Q: The target is a phage tail assembly chaperone from Methylobacterium, possibly just one domain of it.

Target sequence: MATEKKIGSVVYRCDKLPAEDGLKLYLRMNTVFAGDAMMIGTIASDDPVAHARTAFLQGSMGQTLDADAVASLIKEAVGLCRVGSDPAILGVKPQTMEEAIDVAWYALGVQFRDFIVAGLAKA

Starting minibinder: SLEEEAKELLKKVEELGKKGVLQDSVRILKFMIKSFIKKYREYMKAKENGELSEEEQKKKELYFSLSIDHLEELYEELKEKVKKRLEELASGNN

In silico complex, binder last:
């Protein structure tokens, strides 16, 4: 059963990417977020949305991030989601920066939580 | 110091992990705290070596101060989740 998440008044659904696309996105996410453990750790948490805005704010304060790359990553993560049968679209659903960050954390969590958790279990 | 605060928090998370539930969440929080400690040590070394401007130091100090507060909040949330999970297991709910 695909996961769903209500963010604001909208219910989003996200499915996992094919393995190759997921691998590419994972590597890009790490690069774009500068490997920041606050952002990555909250994405892998059991409730990424609850901490998304705080993690993003704090992570962005600790290093210089490429604004275009960050915006592109957030837009792509949002676009992995659907609202009903329609694609989610940054600026439409979600409409706000805050909700876009929430949706991105939800989507990236769907993609990568299991992978990150499995890697940390070996450490 | 912030390093000592983080080390104490790591000990608390390790003790929480001994309860045997929510192990994925325990591992993630440990990872985040260990990364904090590593990054803070790197910052202190760079600061000692004169490698940082005054503006960079202010930015880093704010970052670490807010990050430790967030890690403490995550610990308190995990602690409450562990408590509730153990209560669920004791009552036969899963």
């Amino acid at each position: 059963m695909a996961t769903e998440k209500k963010i604001g008044s909208v219910v989003y659904r996200c499915d996992k990417l094919p393995a190759e696309d997921g691998l590419k996105l994972y590597l890009r996410m790490n690069t774009v977020f500068a490997g920041d453990a606050m952002m990555i750790g909250t994405i892998a948490s059991d409730d990424p949305v609850a901490h998304a805005r705080t993690a993003f704010l704090q992570g962005s304060m600790g290093q210089t991030l490429d604004a275009d790359a960050v915006a592109s990553l957030i837009k792509e993560a949002v676009g992995l989601c659907r609202v009903g049968s329609d694609p989610a679209i940054l600026g439409v659903k979600p409409q706000t920066m805050e909700e876009a960050i929430d949706v991105a954390w939800y989507a990236l969590g769907v993609q990568f939580r299991d992978f990150i958790v499995a890697g940390l279990a070996k450490a | 110091s912030l390093e000592e605060e983080a080390k104490e928090l790591l000990k608390k998370v390790e003790e929480l992990g001994k309860k045997g539930v929510l192990q994925d969440s325990v591992r993630i929080l440990k990872f985040m705290i260990k990364s904090f400690i590593k990054k803070y040590r790197e910052y202190m070394k760079a600061k000692e070596n004169g490698e940082l401007s005054e503006e960079e130091q202010k930015k880093k100090e704010l970052y670490f101060s807010l990050s430790i507060d967030h890690l403490e909040e995550l610990y308190e949330e995990l602690k409450e989740k562990v408590k509730k999970r153990l209560e669920e297991l004791a009552s036969g709910n899963n």

A: All structures and binding effects here are computed predictions, not measurements.

Q: I'm deciding whether to order the binder's Ile28Val variant. Does it bind better or worse than the reference, meaning the best design so far?

A: Neither, it's predicted to be about the same. In binder helix 2, the shorter valine still rests on the target's Gly41 and Ala44 but no longer reaches Val117, a contact that seems dispensable. The starting design remains the reference.

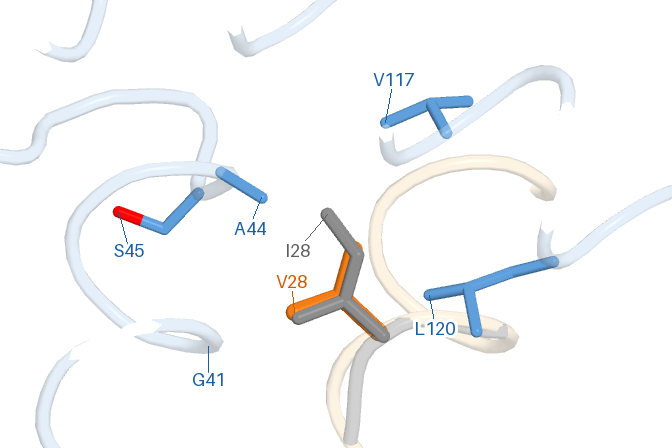
Ile28Val near target Gly41, Ala44 and Val117, with the old side chain gray, the new one orange and target residues blue. The close-ups each come from a single predicted structure, whose polar contacts are dashed; the description keeps to bonds found in a majority of the models.

Q: Does Phe31Trp, also in helix 2, sacrifice binding strength?

A: No, predicted strength improves. Tryptophan keeps phenylalanine's contacts with target Ala37 and Leu120 and adds Ile40, so the larger ring probably covers this hydrophobic patch more fully. This design becomes the reference.

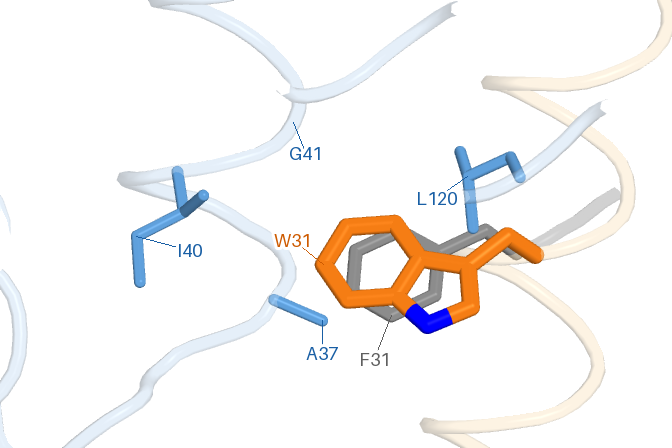
Phe31Trp with target Ala37, Ile40 and Leu120.

Q: Do Leu71Met and Leu74Lys together, in helix 3, compromise binding?

A: Yes, the predictions say they do. Methionine still meets target Met38, but lysine only grazes His51, where leucine packed, and the binder's His70 loses its hydrogen bond to His51. A charge may suit this spot poorly, though either swap could be responsible. Neither is kept.

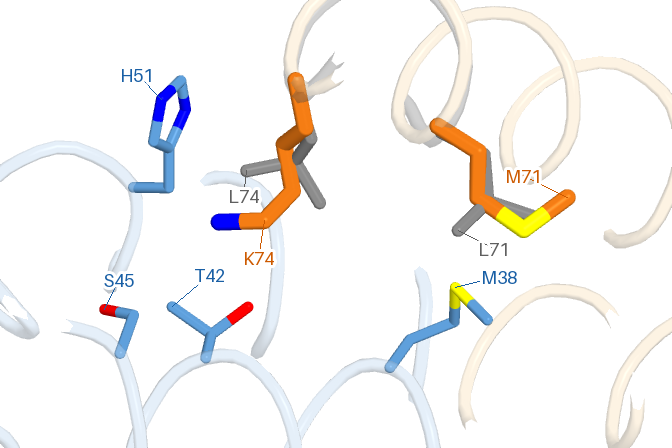
Leu71Met and Leu74Lys with target Met38, Thr42, Ser45 and His51.

Q: Would Lys59Phe, in helix 3, hurt the binder's grip?

A: Yes, it's expected to weaken binding, so lysine stays. Lysine only brushes target Gly62, and phenylalanine finds no stable partner. The binder's Ser67 loses target Met38 while other contacts form, leaving the cause unclear.

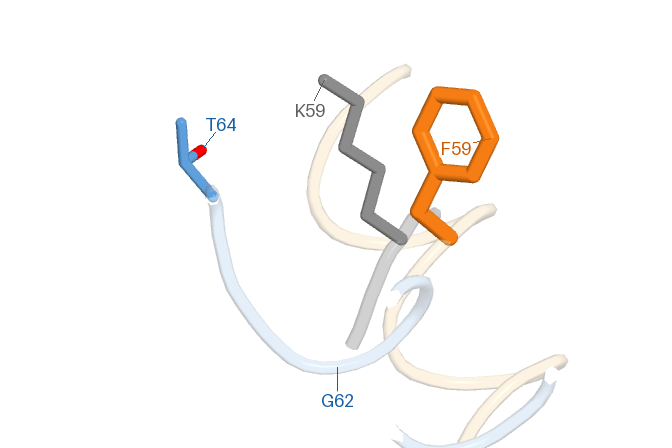
Lys59Phe near target Gly62 and Thr64.

Q: Does Lys81Leu bind better or worse than the reference?

A: About the same, as modelled. This helix 3 residue trades a salt bridge with Asp46, in a target loop, for simple packing against it. The charge pair may be worth little, or new contacts elsewhere may compensate. The reference is unchanged.

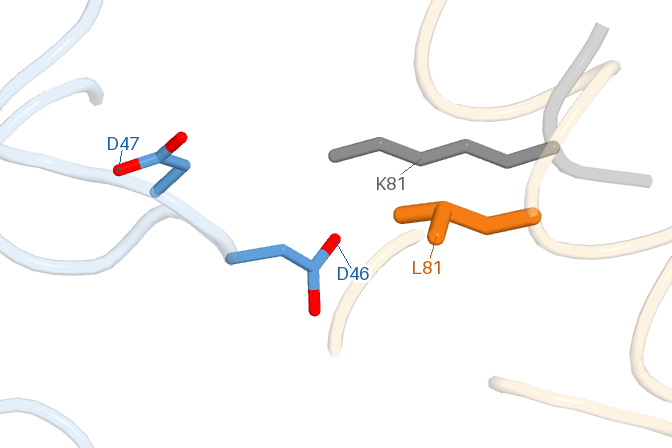
Lys81Leu with target Asp46 and Asp47.

Q: Does Lys59Glu sacrifice binding strength?

A: Yes, predicted strength falls, and the swap is dropped. Like phenylalanine, glutamate loses the light touch on target Gly62, and binder Ser67 again leaves target Met38. Both swaps remove a positive charge, which may matter, but the contacts don't establish why.

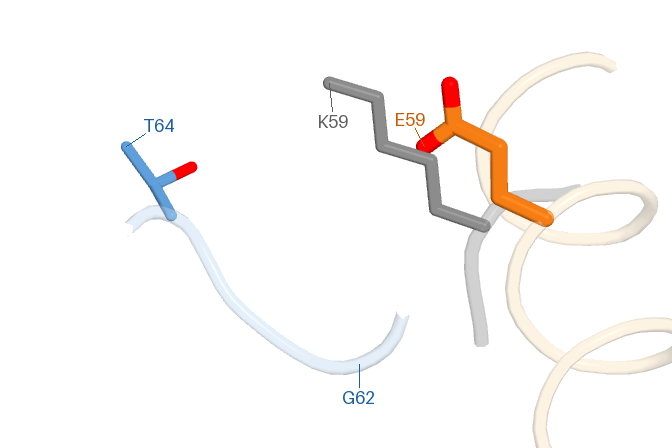
Lys59Glu near target Gly62 and Thr64.

Q: Do Arg27Tyr in helix 2 and Tyr63His in helix 3 compromise binding?

A: Yes, they're predicted to, and neither is kept. Tyr27 meets target Ala121 as arginine did. His63 stays on target Gly62 but trades tyrosine's hydrogen bond with Asp36 for one to the Gln58 backbone. Binder Ser67 and His70 also lose packing, so the blame can't be assigned.

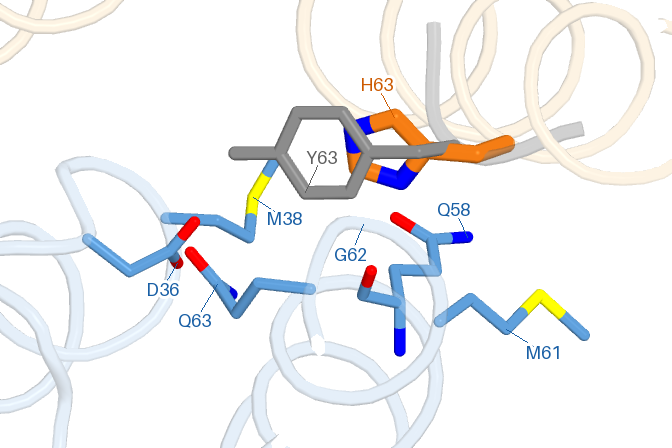
Tyr63His with target Asp36, Gln58, Met61 and Gly62.

Q: Would Met32Trp in helix 2, with Glu77Ala in helix 3, hurt the grip?

A: Yes, predicted binding weakens sharply, with no reliable bound arrangement, and both are dropped. In the reference, Met32 lies against target Met38 and Gly41, and Glu77 hydrogen-bonds to His51. Tryptophan may be too bulky there, and alanine cannot make that bond, but their effects aren't separable.

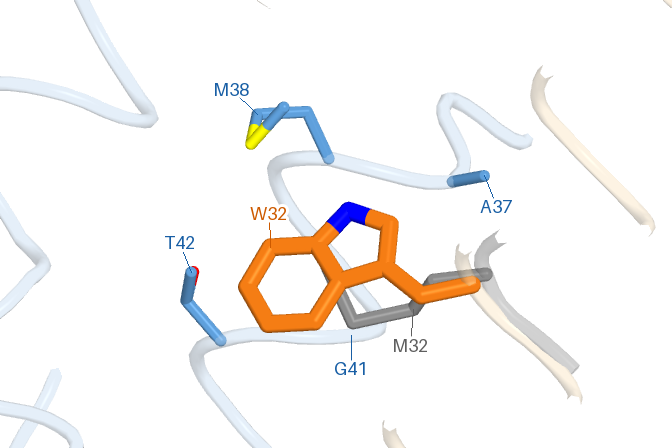
Met32Trp with target Ala37, Met38, Gly41 and Thr42.

Q: Is Met32Ser worth ordering over the reference?

A: Its predicted binding is far worse, so methionine stays. Serine loses target Met38 and only skims Ala37 and Gly41. A long, flexible, nonpolar side chain apparently fills space that a small polar one leaves empty.

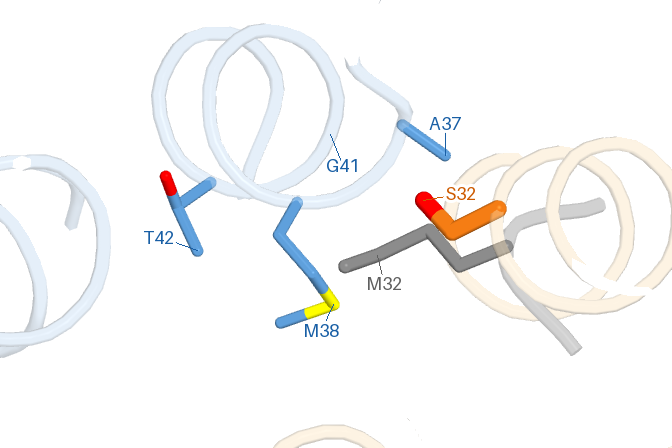
Met32Ser with target Ala37, Met38, Gly41 and Thr42.

Q: Do Trp31Phe and His70Asn sacrifice binding strength?

A: Yes, computed strength declines, and neither carries forward. Phenylalanine gives up target Ile40, undoing the earlier gain. In helix 3, Asn70 keeps target Met38 and a hydrogen bond to Gln58, but loses histidine's bond to His51 and its packing on Thr54, Ala55 and Gln58. The reversion alone could explain a decline.

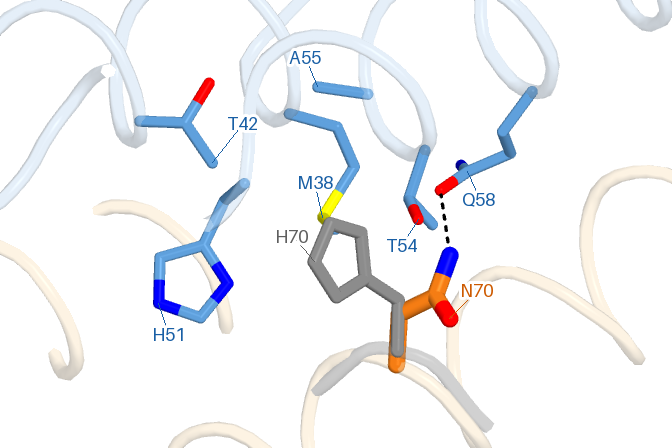
His70Asn with target Met38, His51, Thr54, Ala55 and Gln58.

Q: Do Tyr63Phe and Ser67Arg, both in helix 3, compromise binding?

A: No, they're a predicted improvement and make the new reference. Phe63 gives up the hydrogen bond to target Asp36 but packs against Gln58 and Met61 as well as Gly62. Arg67 keeps serine's contact with Met38, adds Gln58 and forms a salt bridge with Asp36. The swaps look complementary, with arginine taking over the acidic partner, though neither is tested alone.

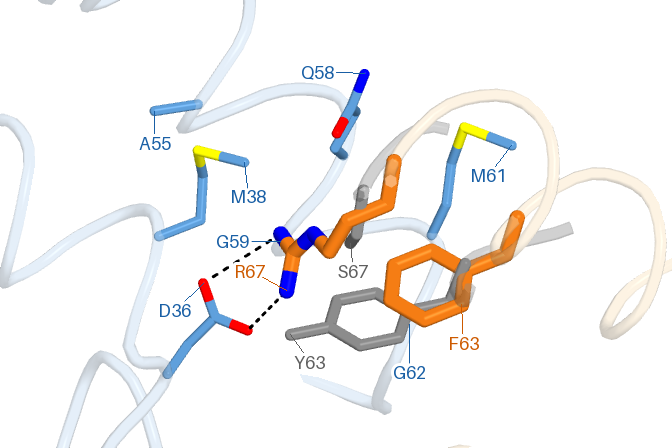
Tyr63Phe and Ser67Arg with target Asp36, Met38, Gln58, Met61 and Gly62.

Q: Would Trp31Ile with His70Thr hurt the grip?

A: Yes, binding is expected to weaken, so both are dropped. Isoleucine retains target Leu120 but loses Ala37, Ile40 and Gly41. Threonine keeps Met38 and hydrogen-bonds to Gln58, but loses His51 and Thr54. Both smaller side chains cover less of the target, so either could contribute.

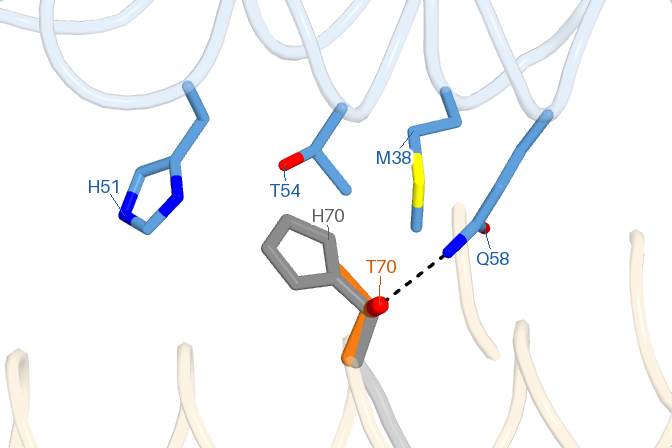
His70Thr with target Met38, His51, Thr54 and Gln58.

Q: Does Ser35Arg in helix 2, with Leu71Met, bind better or worse?

A: Far worse in the predictions, and the reference stands. Arginine packs against target Ala37, which serine only grazes, but Met71 nearly loses Met38. The binder's Trp31, Phe63 and His70 also shed contacts, suggesting a wider disturbance that can't be pinned on either swap.

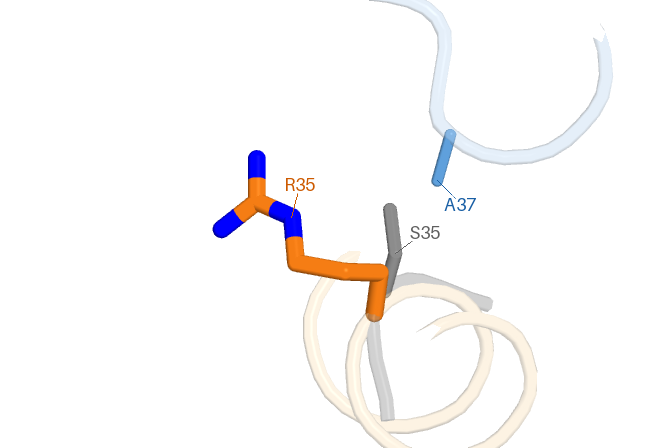
Ser35Arg beside target Ala37.

Q: Does Phe63Leu sacrifice binding strength?

A: Yes, modelled strength drops, so phenylalanine stays. Leucine keeps target Gln58 and Met61 but misses Gly62, and binder Leu62 loses Met61. A flat ring probably lies better over the backbone that glycine leaves exposed.

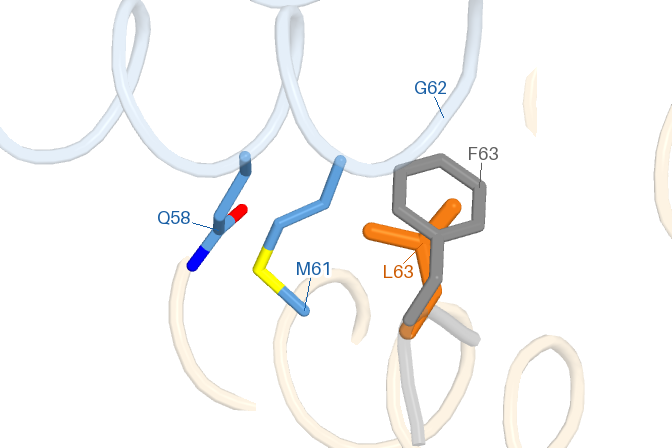
Phe63Leu with target Gln58, Met61 and Gly62.

Q: Does Leu74Ile compromise binding?

A: Yes, it's predicted to, and leucine is retained. Both side chains rest on target His51, and the design even gains contacts elsewhere, so contacts don't explain this. Isoleucine's branching near the backbone may suit the helix less well.

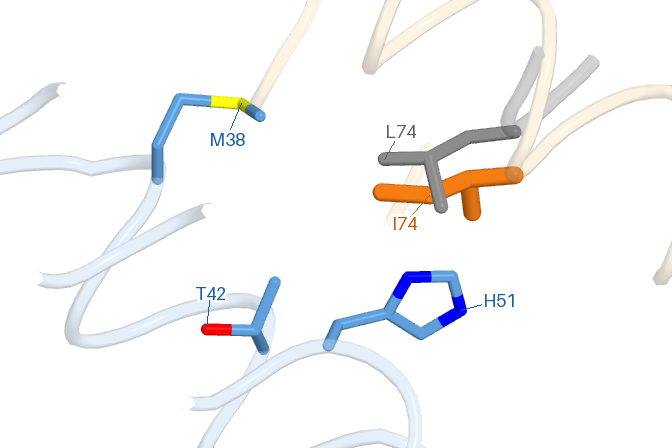
Leu74Ile with target Met38, Thr42 and His51.

Q: Would Phe63Leu with Glu77Asn hurt the grip?

A: Yes, expected binding weakens, and neither is kept. Leucine again misses target Gly62, while the shorter asparagine loses glutamate's hydrogen bond to His51. Phe63Leu is already unfavorable alone, so asparagine's share is uncertain.

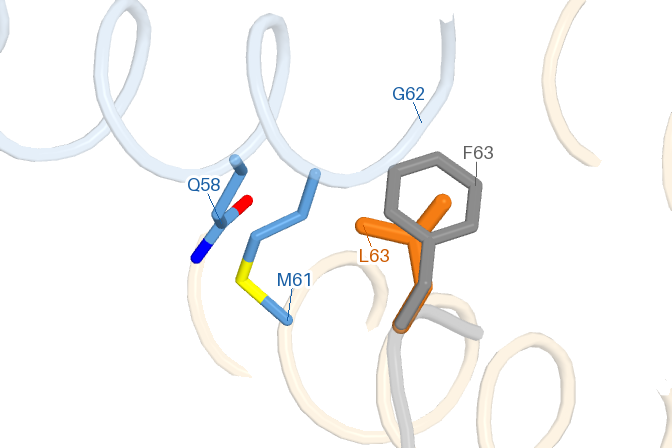
Phe63Leu with target Gln58, Met61 and Gly62.

Q: Should I order Leu71Val with Leu74Ala over the reference?

A: The pair is predicted to bind far worse, so both leucines stay. Valine hardly reaches target Met38, and alanine has no lasting contact with His51. Binder Leu62, Leu66 and His70 lose contacts too. Shortening both side chains probably undermines how helix 3 sits on the target.

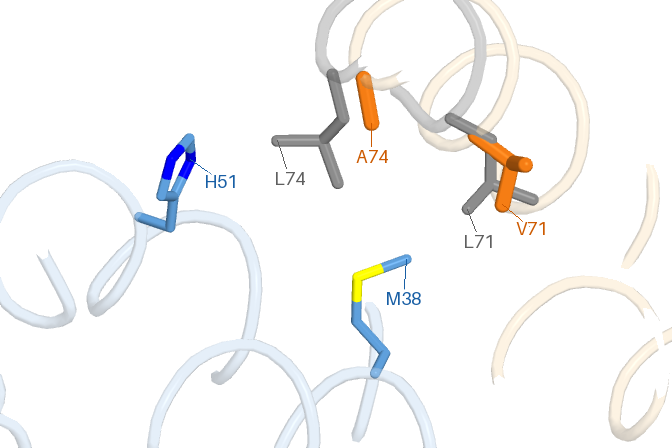
Leu71Val and Leu74Ala with target Met38 and His51.

Q: Do Leu66Met and Arg67Ala, in helix 3, sacrifice binding strength?

A: Yes, a great deal of predicted strength, and both are dropped. Met66 keeps leucine's contact with target Met61 and the backbone hydrogen bond to Gln58, adding packing on Gln58. Alanine loses the Asp36 salt bridge and only brushes Met38 and Gln58. Losing arginine is the likelier cause, though it isn't isolated.

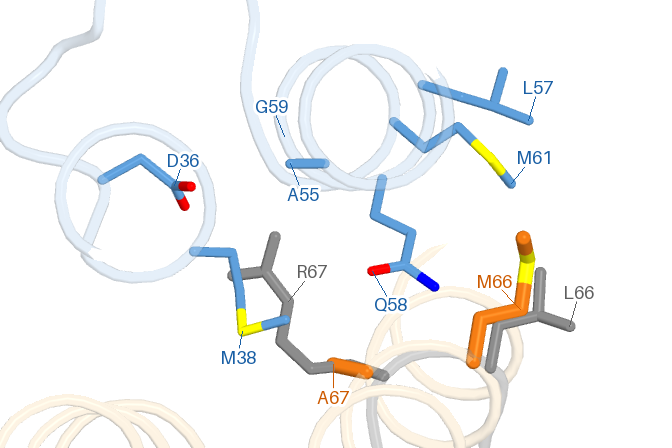
Leu66Met and Arg67Ala with target Asp36, Met38, Gln58 and Met61.

Q: Do Arg27Phe and Leu66Trp compromise binding?

A: Yes, as modelled, so neither is adopted. Phe27 keeps target Ala121 but loses arginine's contact with Leu120. Trp66 retains leucine's interactions and spreads onto target Thr54, Leu57 and Gln58. That added coverage doesn't deliver a better design, and the contacts don't reveal which swap is responsible.

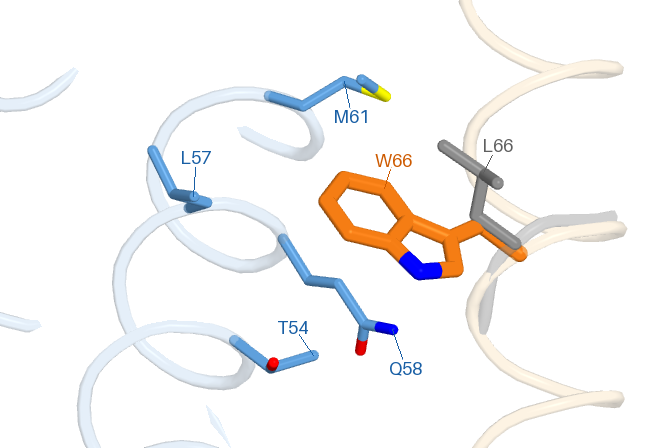
Leu66Trp with target Thr54, Leu57, Gln58 and Met61.

Q: Which design is best overall?

A: The one carrying Phe31Trp, Tyr63Phe and Ser67Arg. It's predicted to bind far better than the start, with a confidently modelled interface.

Its sequence: SLEEEAKELLKKVEELGKKGVLQDSVRILKWMIKSFIKKYREYMKAKENGELSEEEQKKKELFFSLRIDHLEELYEELKEKVKKRLEELASGNN

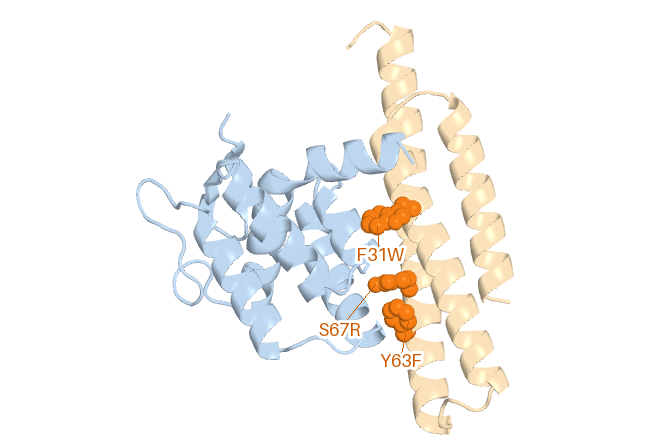
The final complex, with the target pale blue, the binder pale orange and side chains that differ from the start as orange spheres.

Q: What does this target want from a binder?

A: On binder helix 2, the predictions favor tryptophan at 31, covering target Ala37, Ile40, Gly41 and Leu120, and methionine at 32, against target Met38 and Gly41.

On helix 3, they favor phenylalanine at 63, over target Gln58, Met61 and Gly62, with arginine at 67 pairing with target Asp36. The binder's His70, Leu71, Leu74 and Glu77 together engage target Met38 and His51 and look worth keeping, although much of that evidence comes from paired swaps. Binder positions 28 and 81 are more forgiving, accepting valine and leucine respectively.

The predictions argue against shrinking binder positions 31, 32 or 63, or 71 and 74 together. They also disfavor isoleucine at 74, and phenylalanine or glutamate in place of Lys59. Extra bulk is no general remedy: designs with tryptophan at 32 or 66, or arginine at 35, each alongside another swap, are all predicted to bind worse.